# Fitting a nanobody to an arsenate reductase-like protein

A phenylalanine, set on a β-strand beside a helix rich in charged side chains, marks the site in question on an arsenate reductase-like protein from Gammaproteobacteria. The binder is a 120-residue nanobody. All structures and outcomes here come from computed models and their interface scores, not from measurements.

Target sequence: MMTLFGIPQCDTVKKARAWLVDHGVDYLFHDYKKAGVPEDLLDRWLAEFGWETVINRRGTSWRRLPQAERDAMTTTLARAAALNNPSLIKRPILVSDDVTLVGFDPEQWQHALIQEAINQ

Starting nanobody: QVQLVESGGGMVQPGGSLRLSCAASGFTISDYSMSWVRRAPGKGPEWVSVINKSSGKISYADSVEGRFTISRDNAKNTLYLQMNSLKPEDTALYYCARYDSSSGRGFAYWGQGTQVTVSS

Numbering is sequential along each chain and follows no antibody scheme. At the start, the nanobody's framework lies against target Met1, Asp26 to Leu28, Lys34 and Ala35. Among its binding loops, CDR2 reaches target Glu39 and Asp40, while CDR3 covers the phenylalanine, Phe5. Each round mutates the best nanobody so far, called the reference, and is judged against it.

## Round 1: A108G

Ala108, in CDR3, has no lasting contact with the target. The glycine variant comes out far behind in the prediction, with no reliable pose, and is dropped. Direct contacts do not explain the loss.

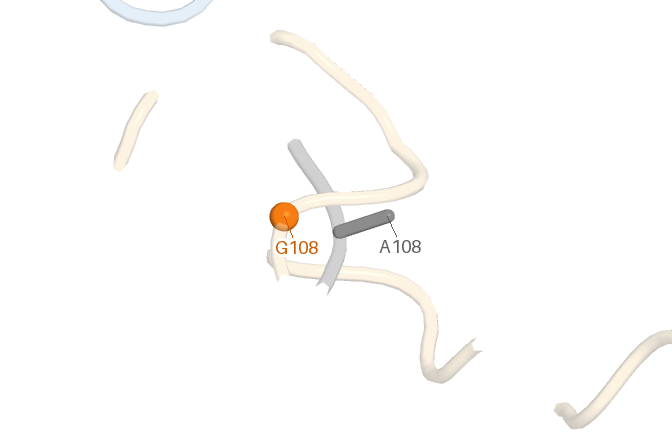
A108G on the earlier pose, with the old side chain gray and the new residue orange; target residues, blue in close-ups, are too distant to appear. The close-ups each come from a single predicted structure, whose polar contacts are dashed; the description keeps to bonds found in a majority of the models.

## Round 2: S33D/N52S/F107T

Ser33 in CDR1 grazes target Asp40, and Asn52 in CDR2 grazes target Val37 to Glu39. Phe107 in CDR3 rests against target Thr3, Phe5, Leu41 and Val95. The variant is superior by the score and becomes the reference.

Thr107 still meets target Thr3 and Phe5 and adds a hydrogen bond to Thr3. Asp33 bonds to the backbone of target Glu39, despite their like charges, and binder Tyr99 gains a bond to target His30. These polar contacts may outweigh the lost packing, although no mutation is isolated.

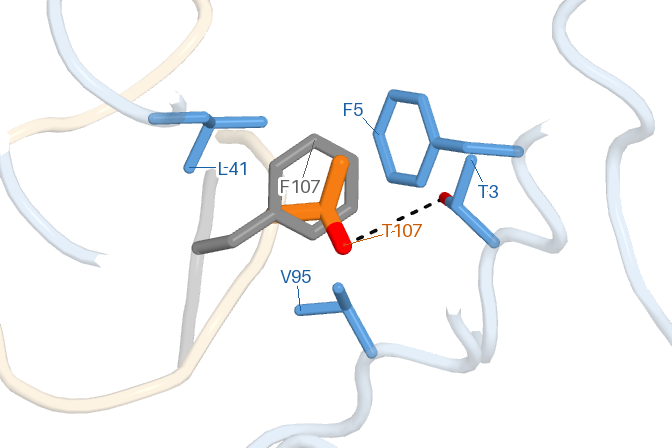
F107T beside target Thr3, Phe5, Leu41 and Val95.

## Round 3: S52R/Y99G/G106P

Binder Ser52 brushes target Glu39. In CDR3, Tyr99 contacts target His30 and Pro38, and the Gly106 backbone hydrogen-bonds to target Arg44. The prediction is about level, so the reference stands.

In a shifted pose, Pro106 lies on target Phe5 and His30, and Arg52 bonds to the target backbone at Ala35 and Gly36. These gains plausibly offset the missing tyrosine ring.

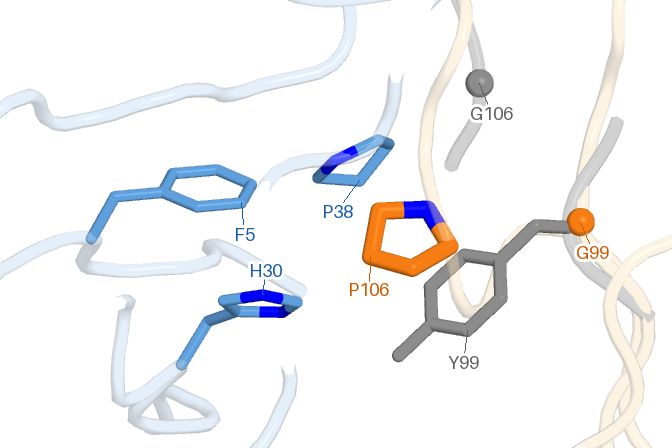
G106P and Y99G near target Phe5, His30 and Pro38, with the old binder laid onto the new pose.

## Round 4: T107S

Binder Thr107 hydrogen-bonds to target Thr3 and leans on Phe5. Removing its methyl group leaves the score essentially unchanged, and threonine stays. Ser107 bonds to target Asp97 instead, apparently an even exchange.

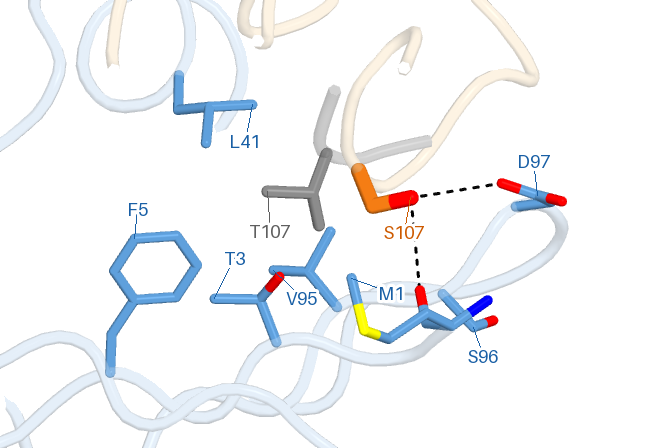
T107S among target Thr3, Phe5 and Asp97.

## Round 5: Y32D/D33G/T107S

In CDR1, Tyr32 skims target Asp40 and Asp33 bonds to the Glu39 backbone; binder Thr107 meets target Thr3 and Phe5. The variant is far inferior by the score and cannot be placed with confidence. Since T107S alone is tolerated, suspicion falls on CDR1, where Asp32 could repel the target's acidic helix.

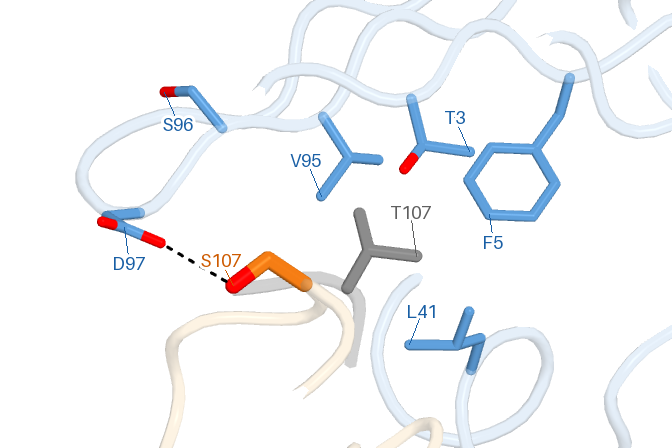
T107S with target Thr3, Phe5, Val95 and Asp97.

## Round 6: Y32F/S52T/Y99K

Binder Tyr32 and Ser52 lightly touch target Asp40 and Glu39, respectively, while Tyr99 engages target His30 and Pro38. Predicted binding is much weaker, and no dependable pose emerges. Y99K, which trades a rigid ring for a flexible cation, is the most drastic change, but its share is unknown.

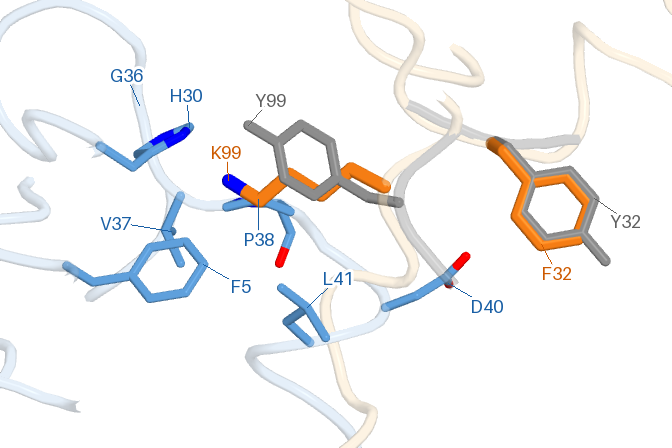
Y99K and Y32F on the earlier pose, near target His30, Pro38 and Asp40.

## Round 7: S101A

Ser101 in CDR3 sits against target Asp40. Alanine comes out ahead in the prediction and is carried forward. It keeps the same contact, so the cause is not evident; perhaps a small nonpolar group lies against this helix more easily than a hydroxyl that must shed water.

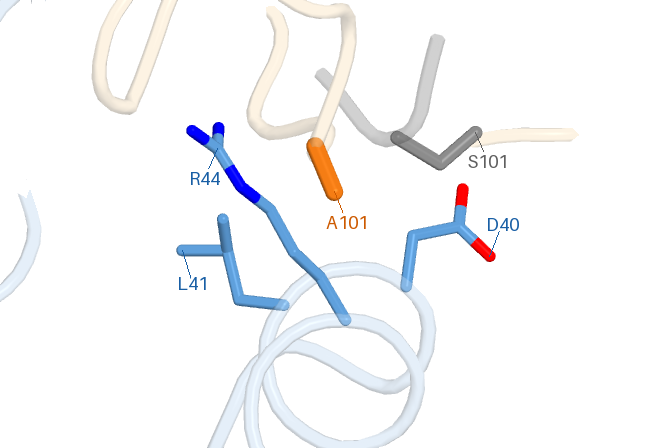
S101A beside target Asp40, Leu41 and Arg44.

## Round 8: S59L/D100M/S102R

Ser59 in CDR2 hydrogen-bonds to the backbone of target Lys34. In CDR3, Asp100 just reaches target Leu41, and Ser102 target Arg44. The combination falls far behind in the prediction and lacks a credible pose. Leucine cannot supply serine's bond, and Arg102 might repel target Arg44.

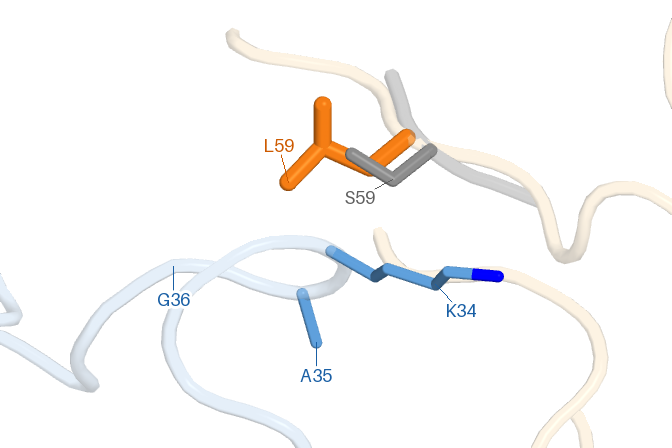
S59L next to target Lys34, Ala35 and Gly36.

## Round 9: S59D/Y99R

Binder Ser59 bonds to the target backbone at Lys34, and Tyr99 lies against target His30 and Pro38. This variant is predicted to bind far more weakly, and its placement is uncertain. Both mutations put charge where a neutral side chain makes a hydrogen bond, and burying either charge may be costly.

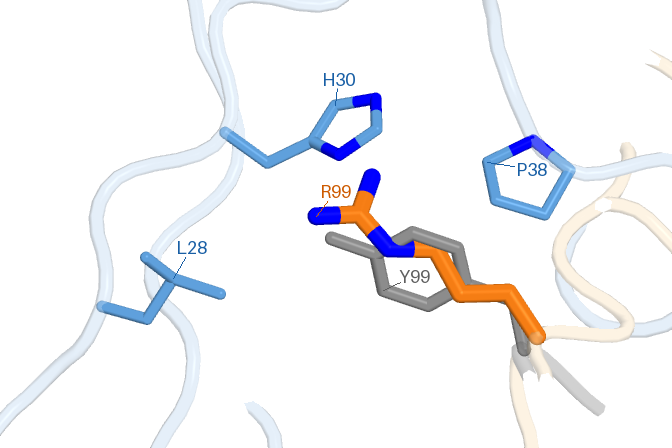
Y99R on the earlier pose, with target Leu28, His30 and Pro38.

## Round 10: Y32V/V50M/T107Y

Binder Tyr32 grazes target Asp40, Val50 in CDR2 meets target Ala35, and Thr107 contacts target Thr3 and Phe5. By the score the result is roughly a tie, and the reference is retained.

Met50 now reaches target His30, while Tyr107 bonds to that histidine and covers target Leu28. Binder Ser59 loses its hydrogen bond, and gains and losses seem to cancel.

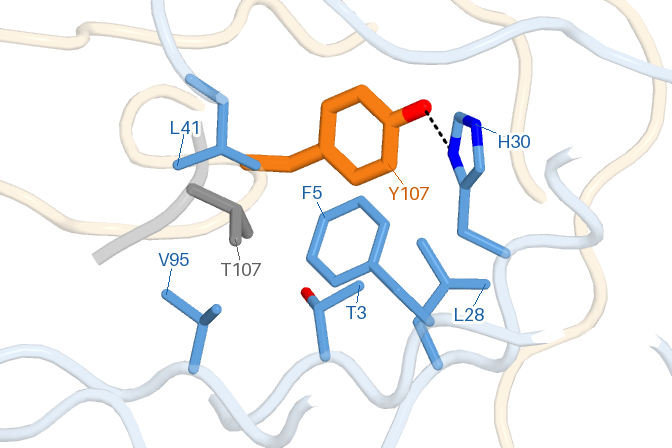
T107Y among target Thr3, Phe5, Leu28 and His30.

## Round 11: D33W/S52Q/G106A

In the current reference, Asp33 rests on target Pro38, Ser52 has no steady partner, and Gly106 only skirts target Leu41, Arg44 and Val95 to Asp97. The variant is predicted to bind more tightly, and all three mutations are kept.

Trp33 spreads over the target loop from Ala35 to Pro38 and hydrogen-bonds to Glu39. Gln52 bonds to the backbone of target Ala35, Ala106 takes over packing on target Thr3 and Phe5 from Thr107, and binder Arg105 gains a salt bridge to target Asp97. Replacing a carboxylate with a broad ring that donates a hydrogen bond probably suits this acidic edge, though the credit cannot be divided.

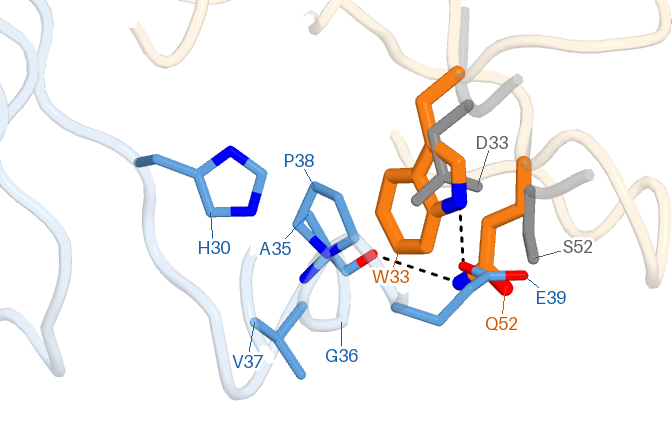
D33W and S52Q along target Ala35 to Glu39.

## Round 12: S54M/A101L/S102N

Ser54 in CDR2 hydrogen-bonds to target Glu39. Binder Ala101 nestles against target Asp40 and Leu41, its backbone bonded to Arg44, which binder Ser102 brushes. The variant is inferior by the score and is set aside.

The nanobody adopts a different pose, with Leu101 at target Val25 and Asp26 and Met54 out of steady contact. Leucine may be too large for alanine's place against the helix.

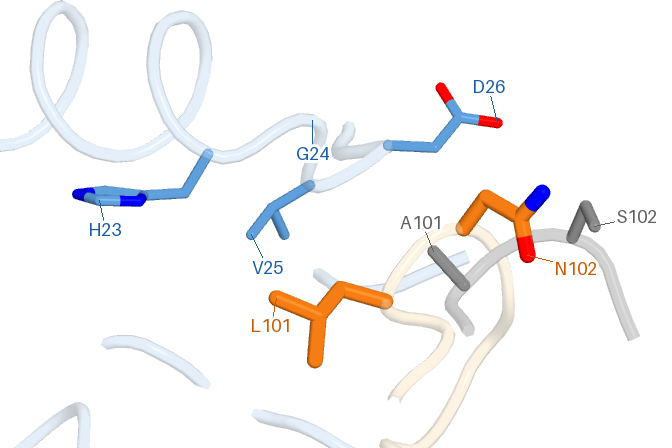
A101L and S102N near target His23 to Asp26, with the old binder laid onto the new pose.

## Round 13: Y99R/A101L/R105K

These CDR3 residues all have target partners: Tyr99 has His30 and Pro38, Ala101 has Asp40, Leu41 and Arg44, and Arg105 has Asp97. The prediction puts the variant far behind, without a trustworthy pose. Lysine preserves the charge at 105, so the lost ring and the added bulk at 101 are likelier causes.

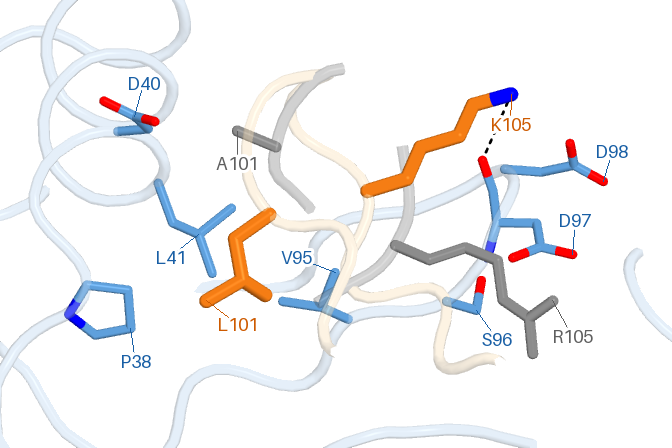
R105K and A101L with target Asp40, Leu41 and Asp97.

## Round 14: S59A/Y99L/A101S

Binder Ser59 contacts target Lys34 and Ala35, Tyr99 bonds to target His30, and Ala101 fits against target Asp40 and Leu41. The score marks this variant as greatly inferior.

Ala59 and Leu99 make neither of the former hydrogen bonds, and the leucine settles on target Phe5. Ser101 bonds to target Asp40, but the salt bridge to Asp97 disappears. Several losses probably add up, including the reversal of round 7.

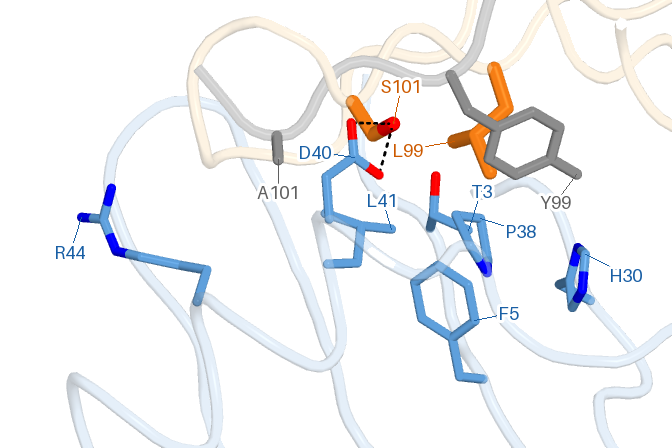
A101S and Y99L among target Phe5, His30, Asp40 and Leu41.

## Round 15: W33S/S54D

Binder Trp33 covers target Ala35 to Pro38 and, like Ser54, hydrogen-bonds to target Glu39. Much weaker binding is predicted for the pair.

Ser33 hardly reaches the target. Asp54 forms a salt bridge with target Arg79 but sits close to the like charge of Glu39. Lost packing and repulsion are both plausible causes.

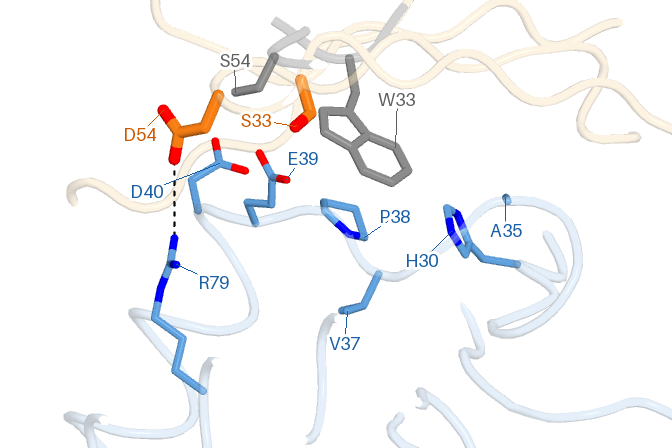
W33S and S54D with target Pro38, Glu39 and Arg79.

## Round 16: Q52W/S59M/S103Y

Binder Gln52 and Ser59 bond to the target backbone at Ala35 and Lys34, respectively; Ser103 in CDR3 skims target Arg44 and Asp97. The variant trails far behind in the prediction, with no well-defined pose. The larger side chains may crowd an interface that runs close to the target backbone.

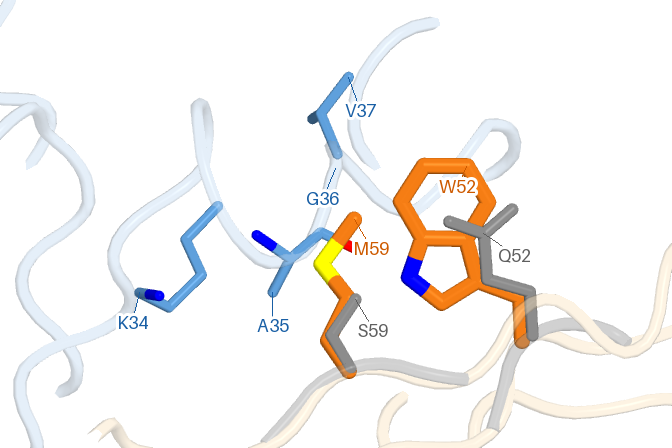
S59M and Q52W on the earlier pose, beside target Lys34 to Val37.

## Round 17: S59F/S103W

Binder Ser59 holds the backbone of target Lys34, while Ser103 only grazes target Arg44 and Asp97. The aromatic pair proves far inferior by the score.

Phe59 lies on target Lys34 and Ala35, and Trp103 remains peripheral. Losing serine's hydrogen bond may matter, but the backbone of binder Tyr60 gains one to target Lys34, so the contacts do not fully explain the drop.

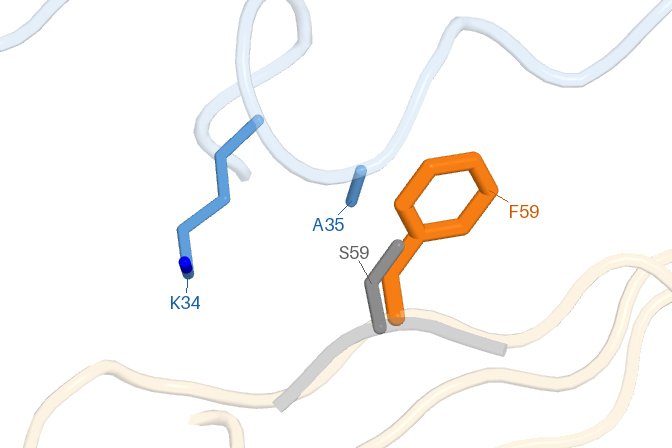
S59F against target Lys34 and Ala35.

## Round 18: T107L/A108G

Binder Thr107 now makes only glancing contact with target Met1, Thr3 and Leu28, and Ala108 has no steady partner. The variant is predicted to bind far more tightly and becomes the reference.

Leu107 rests against target Leu28, and the backbones of binder Ser103 and Gly104 gain hydrogen bonds to target Arg44, although Gln52 loses its bond. Gly108 has no lasting contact. A108G alone is strongly unfavorable in round 1, so its effect seems to depend on context: here it may let an altered CDR3 settle. Neither mutation can be credited separately.

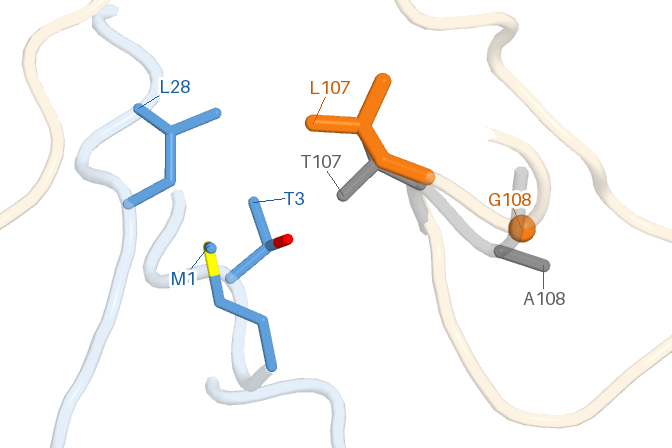
T107L and A108G near target Met1, Thr3 and Leu28.

## The final design: S33W/N52Q/S101A/G106A/F107L/A108G

The round 18 variant is the best overall, far superior to the start by the score, and its interface is modelled with confidence.

Final nanobody: QVQLVESGGGMVQPGGSLRLSCAASGFTISDYWMSWVRRAPGKGPEWVSVIQKSSGKISYADSVEGRFTISRDNAKNTLYLQMNSLKPEDTALYYCARYDASSGRALGYWGQGTQVTVSS

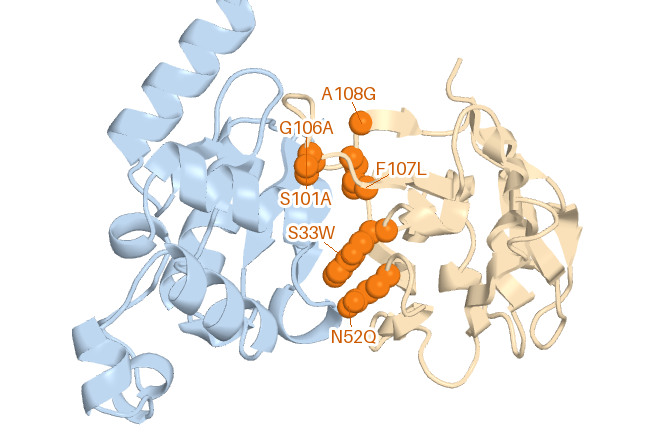
The whole final complex, with the target pale blue, the binder pale orange and side chains that differ from the start as orange spheres.

## What this target wants from a binder

The predictions favor a largely hydrophobic framework contact flanked by salt bridges. Binder Val37, Pro45 and Trp110 together cover target Met1, Tyr27 and Leu28, and binder Trp47 lies on target Lys34 and Ala35. Binder Arg39 and Asp62 pair with target Asp26 and Lys34. These positions are never varied.

In the binder's loops, the predictions favor tryptophan at 33 over the target's Pro38 loop, tyrosine at 99 against target His30, and serine at 59 beside the Lys34 backbone. Small alanines suit 101, against the helix, and 106, over target Phe5. Leucine at 107, accompanied by glycine at 108, suits target Leu28. Binder Lys53 and Arg105 complement target Asp40 and Asp97, while the CDR3 backbone accepts hydrogen bonds from target Arg44.

The predictions disfavor variants that put positive charge at binder position 99, place leucine at 101, replace Ser59, or shrink Trp33 while adding an acid at 54. Each of these warnings rests on combined mutations, so it is less certain than the preference for alanine over serine at 101, which is tested alone.